# Designing a minibinder for ribosomal protein uS15

The target is small ribosomal subunit protein uS15 from Synechococcus sp.

Target sequence: MALLQQEKQQIIESYRLHDTDTGSAEVQVALLTSRINQLSQHLQRNPKDFNSRRGLLMMIGRRKRLLNYIAKHSPDRFRELAERLNIRVKK

Starting binder: SPEADMRDALLAAALKDYKASQVVDEAVENGGDLELAKKTMMKLNNLAINMVKEVRRLLDEGDPKKAKEAQDRYLKELAEAIQENREAQ

This is the structural model for those sequences.
Amino acid sequence: MALLQQEKQQIIESYRLHDTDTGSAEVQVALLTSRINQLSQHLQRNPKDFNSRRGLLMMIGRRKRLLNYIAKHSPDRFRELAERLNIRVKK
Amino acid sequence: SPEADMRDALLAAALKDYKASQVVDEAVENGGDLELAKKTMMKLNNLAINMVKEVRRLLDEGDPKKAKEAQDRYLKELAEAIQENREAQ
Repeated sequence: MALLQQEKQQIIESYRLHDTDTGSAEVQVALLTSRINQLSQHLQRNPKDFNSRRGLLMMIGRRKRLLNYIAKHSPDRFRELAERLNIRVKK
Repeated sequence: SPEADMRDALLAAALKDYKASQVVDEAVENGGDLELAKKTMMKLNNLAINMVKEVRRLLDEGDPKKAKEAQDRYLKELAEAIQENREAQ
């Protein structure tokens, strides 16, 4: 599943931390999230596509690793937001 | 500063992504309602994208108070969507 170029550019512009940021962990998480959404919709239409289902789980795992990397840079604030959202975070 | 406020919004969006992954993983592991889990994940993803867009817009307009208020509203909606899924599963 590929993102439309316009979709990709909107995500990069919204999530970037500086003008040249096209590859930061935050941008990568956002791009993966859009791909995960598209693949999930595909799997609704094609539930027996087990290769795509495996790909979905792999992308979710990659996103989780990027999220852990992001959390290391702001661990106290990450904990505060997790409490506010009532999310239990375990590694 | 606007960069710190923006980084905070991105951290909140990243934390939502962590929870959205848990919702799908739990449905797969426990034989839960996968369609409901995907709908919840898509709702969480859309709320977070809209939060990031609105916070950036308001910070670019020079209104950090409104940006924080918008972020707080989206965080409440995210927490409510998470709780709704927990109750429906």

Nothing here has been measured in a laboratory: all structures and effects on binding are computed.

## The binder's first helix and its surroundings

What does p.Leu15Glu do in helix 1? The starting binder, our first template, has no reliable placement on the target, so its Leu15 has no assignable partners.

Prediction: The mutant ranks worse and is set aside. Its placement is also uncertain, so contacts cannot explain the result.

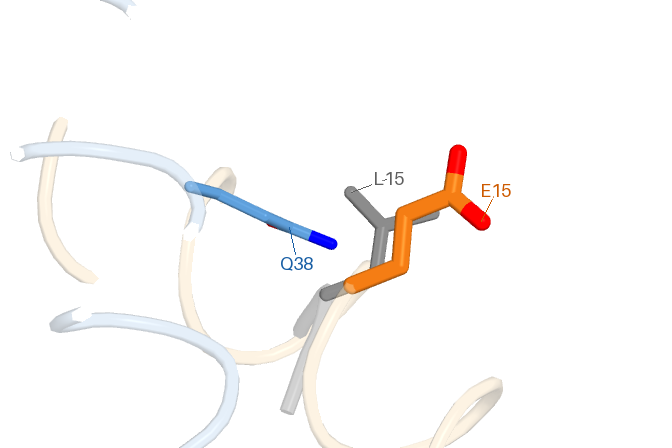
The p.Leu15Glu site near target Gln38, with the old binder overlaid on the new pose, the old side chain gray, the new one orange and target residues blue. Only one of the repeated predictions is pictured each time, with dashes for its possible hydrogen bonds; the description keeps to bonds found in a majority of the models.

What about p.Asp25Glu, which lengthens a helix 1 acid whose partners are likewise unknown?

Prediction: Computed binding goes up sharply, and this mutant becomes the template. The binder now has a defined position, with Glu25 lying against target Ile60 and Lys64 and forming a salt bridge to the lysine. The extra methylene probably brings the charge within reach.

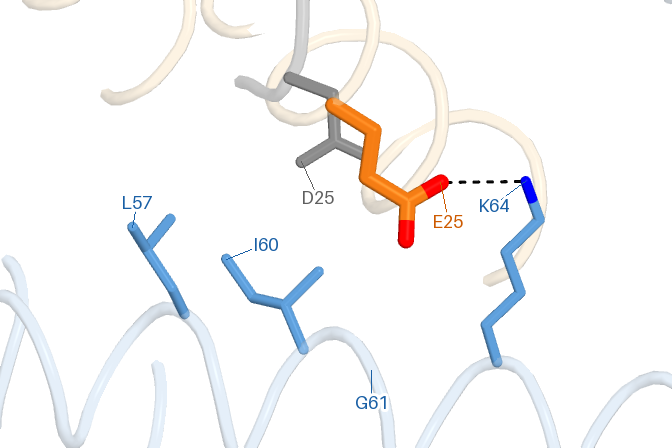
The p.Asp25Glu site with target Leu57, Ile60, Gly61 and Lys64.

In helix 2, binder Arg56 hydrogen-bonds to the target backbone at Ser14 and Arg16. How does p.Arg56Asn fare?

Prediction: It scores far below the template and cannot be placed reliably. Asparagine can donate hydrogen bonds, but is probably too short to reach this backbone.

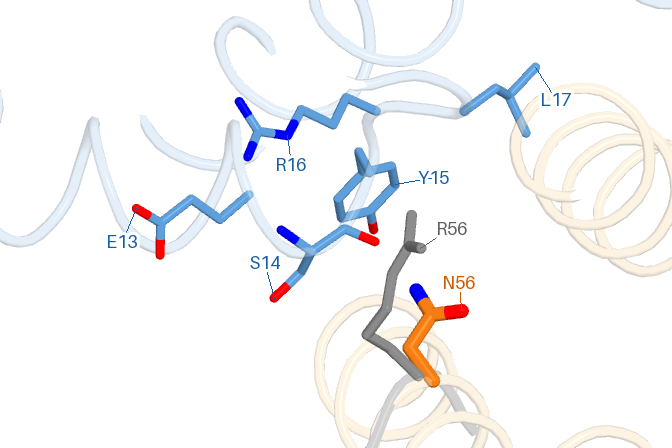
The p.Arg56Asn mutant overlaid on the earlier pose, beside target residues Glu13 to Leu17.

Binder Asp17 touches target Val29 and Leu67 and forms a salt bridge with Arg63, while binder Val23 has no consistent partner. What follows from p.Asp17Met/p.Val23Ala in helix 1?

Prediction: The pair is predicted to impair binding. Met17 meets target Thr33 and Arg63 and retains a backbone hydrogen bond to the arginine, but the salt bridge is gone; Ala23 stays unengaged. The lost charge pairing is a plausible cause, though neither replacement is tested alone.

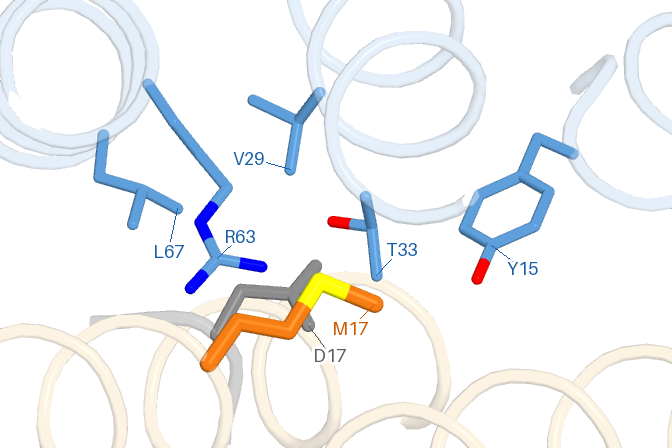
The p.Asp17Met site with target Val29, Thr33, Arg63 and Leu67.

Binder Tyr18, in helix 1, rests against target Lys64, Leu67, Phe78 and Val89 and hydrogen-bonds to the Lys90 backbone. What happens with p.Tyr18Gln?

Prediction: Computed binding goes down steeply, and no dependable pose remains. Glutamine is polar like the tyrosine hydroxyl, but probably cannot replace the ring's broad packing surface.

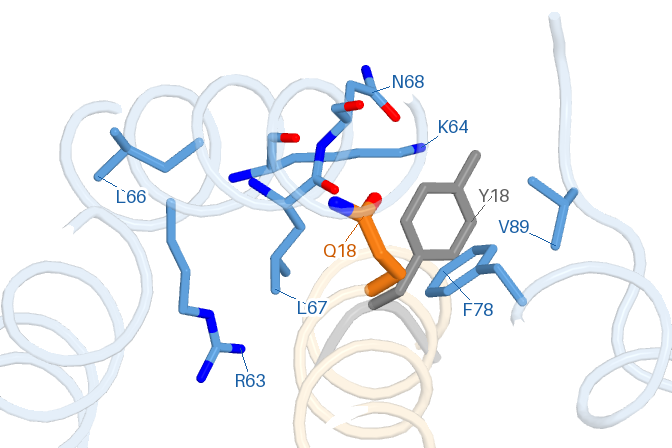
The p.Tyr18Gln mutant overlaid on the earlier pose, among target Lys64, Leu67, Phe78 and Val89.

Near the start of helix 1, binder Glu3 touches target His18. Where does p.Glu3Tyr rank?

Prediction: It ranks worse than the template. Tyr3 finds no lasting partner, and although some contacts appear elsewhere, binder Glu26, Asn45 and Asn46 lose polar links to target Arg88, Arg63 and Asn37, respectively. The cost may come from a wider shift of the interface.

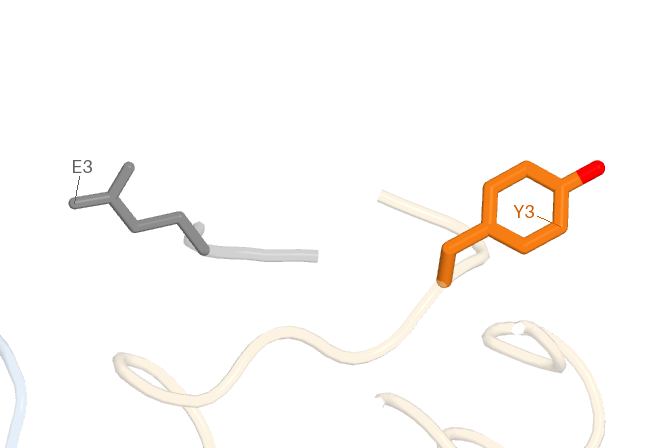
The p.Glu3Tyr site, with the old binder overlaid on the new pose and no target residue near enough to draw.

One turn along, binder Arg7 leans on target Leu17. What is the effect of p.Arg7Met?

Prediction: The mutant is predicted to bind far worse, and its position becomes uncertain. Methionine would ordinarily suit a leucine neighbour, so that contact does not explain the drop.

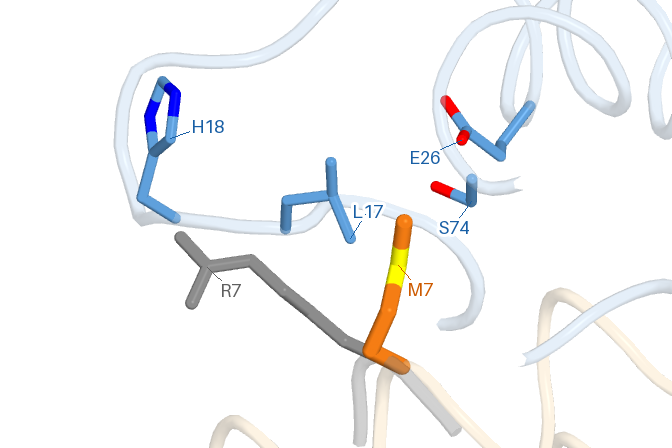
The p.Arg7Met site with target Leu17, His18, Glu26 and Ser74.

## Along the binder's second helix

Binder Asn45 sits against target Thr33 and Asn37 and hydrogen-bonds to Asn37 and Arg63. What does p.Asn45Tyr do?

Prediction: It scores far below the template, with no trustworthy placement. A bulky ring probably crowds a site where the small amide fits and satisfies polar partners.

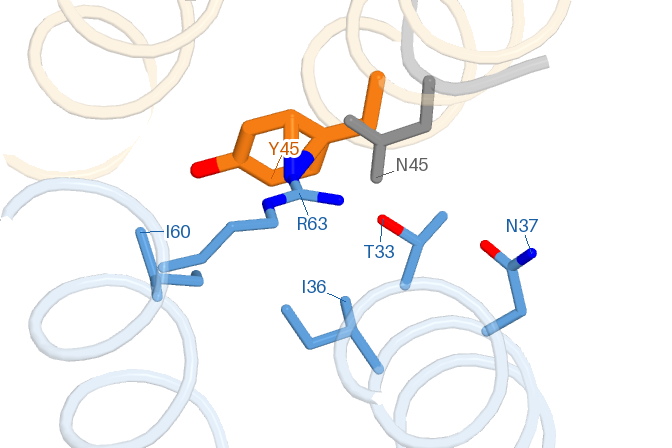
The p.Asn45Tyr site with target Thr33, Ile36, Asn37, Ile60 and Arg63.

Binder Lys38 only grazes target Ser40, Leu43 and Leu56. How does p.Lys38Ile compare?

Prediction: This replacement is predicted to improve binding greatly and joins Glu25 in the template. Ile38 settles against target Ser40 and Leu56. Nearby, binder Leu34 gains contact with target Arg53, binder Met41 with target Leu56, and binder Glu35 makes a backbone hydrogen bond with target Gln44. A compact nonpolar side chain likely seats this region better than a charged one.

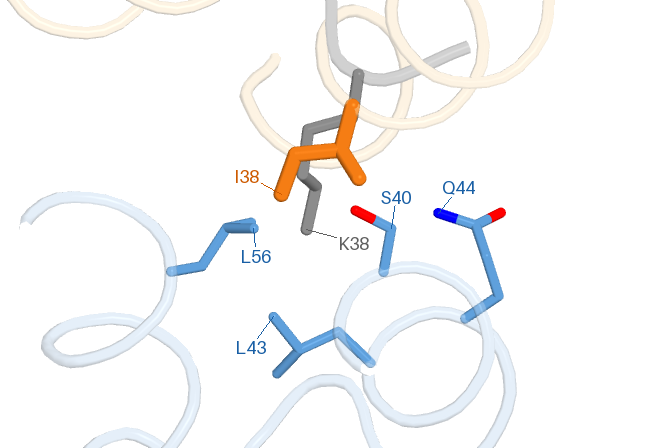
The p.Lys38Ile site with target Ser40, Leu43, Gln44 and Leu56.

In this template, binder Arg56 touches target Ser14 and still bonds to the Ser14 and Arg16 backbone. What comes of p.Arg56Val?

Prediction: Computed binding goes down by a wide margin. Val56 merely brushes target Ser14, and its side chain cannot form hydrogen bonds, the likely main cost. Binder Lys68 also comes near target Arg84, a possible repulsion.

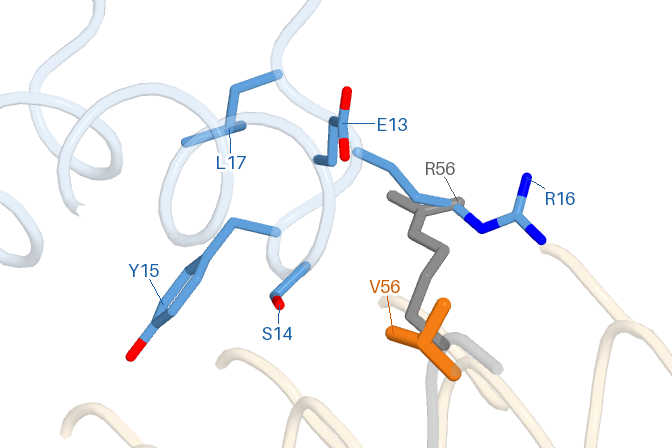
The p.Arg56Val site with target residues Glu13 to Leu17.

With binder Ile38 against target Ser40 and Leu56, and binder Arg56 holding the target backbone, how does p.Ile38Gln/p.Arg56Thr fare?

Prediction: The mutant ranks far worse and has no clear docking position. Glutamine may weaken nonpolar packing, and threonine probably lacks arginine's reach, but their shares cannot be separated.

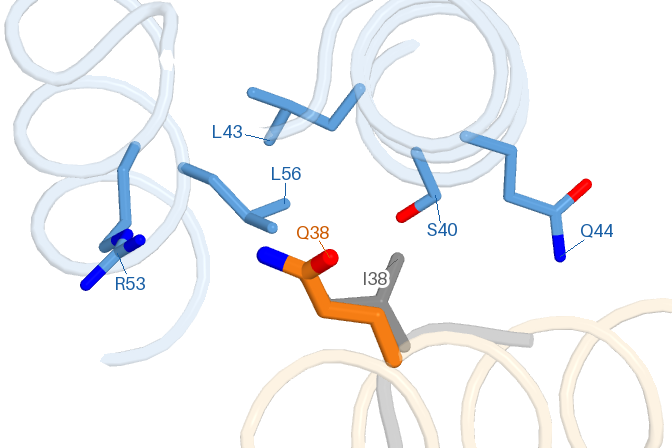
The p.Ile38Gln site with target Ser40, Leu43, Gln44, Arg53 and Leu56.

## Facing the target's C-terminal region

Binder Leu15 now contacts target Phe78, Leu81, Ala82, Leu85 and Ile87. What does p.Leu15Val change?

Prediction: The mutant scores above the template and takes its place. Val15 keeps target Phe78, Leu81 and Ala82, while binder Tyr18, Glu25 and Leu78 gain packing with target Phe78, Ile60 and Leu85, respectively. A smaller residue that remains nonpolar may let its neighbours settle closer.

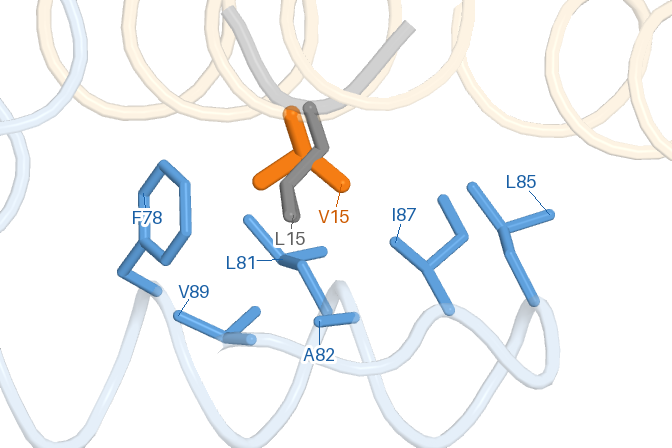
The p.Leu15Val site with target Phe78, Leu81, Ala82, Leu85 and Ile87.

Binder Lys19, in helix 1, lies against target Ile87. What happens with p.Lys19Ala?

Prediction: Computed binding is about the same, so the template stands. Ala19 still meets target Ile87, suggesting that lysine's length and charge add little here.

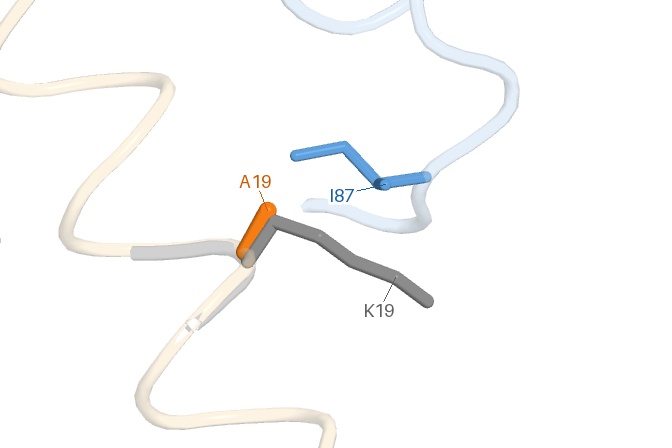
The p.Lys19Ala site with target Ile87.

Binder Leu78, in helix 3, touches target Leu85, close to where binder Lys19 meets target Ile87. Where does p.Lys19Ala/p.Leu78Ala rank?

Prediction: It ranks better, and both replacements enter the template. Ala19 keeps its partner. Ala78 only skims target Leu85, but binder Val15, Ala79 and Ile82 now close around that leucine. Because p.Lys19Ala alone is neutral, the gain likely comes from trimming binder Leu78, either by itself or in concert with Ala19.

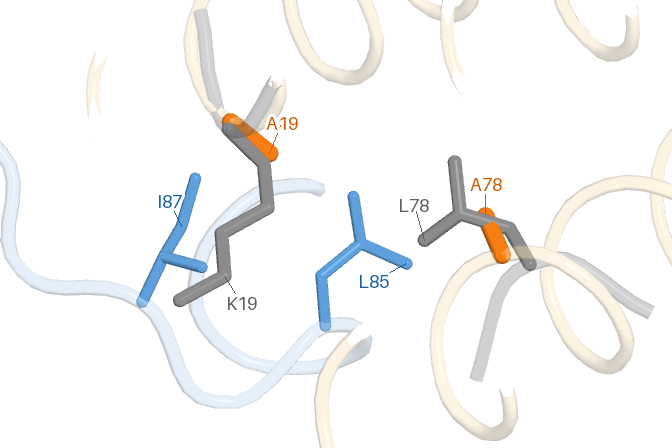
The p.Lys19Ala/p.Leu78Ala sites with target Leu85 and Ile87.

## Polar residues on the target's helices

Binder Met42, in helix 2, rests on target Ser40 and Gln41. What is the effect of p.Met42Ile?

Prediction: The mutant scores roughly level with the template and is not kept. Ile42 retains only target Ser40, so the Gln41 contact seems to matter little.

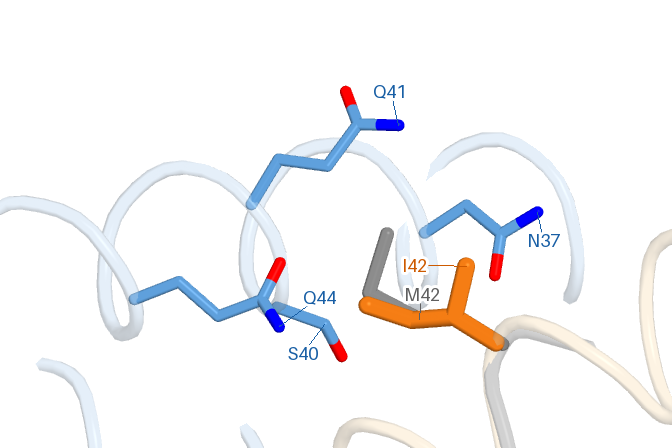
The p.Met42Ile site with target Asn37, Ser40, Gln41 and Gln44.

Binder Asp8, in helix 1, forms a salt bridge with target Arg77. How does p.Asp8Glu compare?

Prediction: Computed binding is essentially unchanged, and Asp8 stays. Glu8 makes the same bridge, perhaps because the flexible arginine accommodates either length.

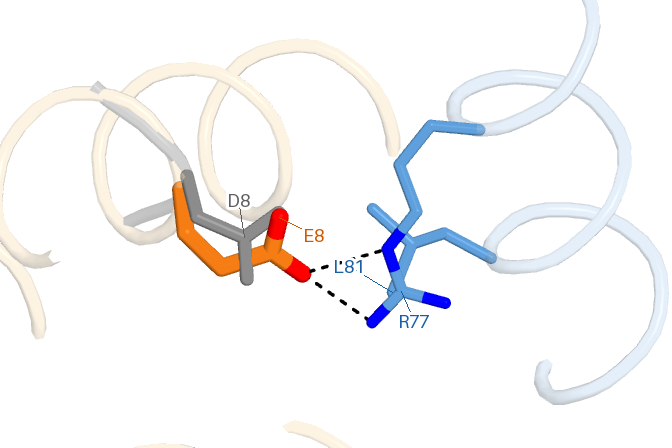
The p.Asp8Glu site with target Arg77 and Leu81.

## The interface as a whole

The best design carries p.Leu15Val/p.Lys19Ala/p.Asp25Glu/p.Lys38Ile/p.Leu78Ala. It has a confidently modelled interface and is predicted to bind far better than the start.

Final binder: SPEADMRDALLAAAVKDYAASQVVEEAVENGGDLELAIKTMMKLNNLAINMVKEVRRLLDEGDPKKAKEAQDRYLKEAAEAIQENREAQ

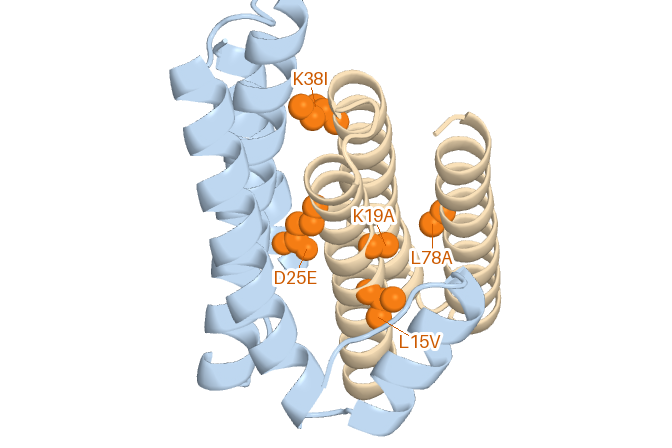
The final complex, with the target pale blue, the binder pale orange and side chains that differ from the start as orange spheres.

The predictions favor nonpolar side chains sized to the target's hydrophobic patches. Binder Ile38 suits target Leu56, while binder Val15 and the ring of Tyr18 cover the surface around target Phe78. A small residue at binder position 78, tested only alongside Ala19, appears to let its neighbours gather on target Leu85.

They also favor polar groups with suitable reach: binder Glu25 for target Lys64, binder Arg56 for the target backbone at Ser14 and Arg16, binder Asn45 for target Asn37 and Arg63, and probably binder Asp17 for that same arginine. Binder Glu3 and Arg7 are preferred to the alternatives tried, for less clear reasons, whereas positions 8, 19 and 42 tolerate their replacements.

The binder changes to avoid, by these predictions, are an acid at 15, loss of the ring at 18, the shorter acid at 25, lysine at 38, a bulky ring at 45 and a short side chain at 56.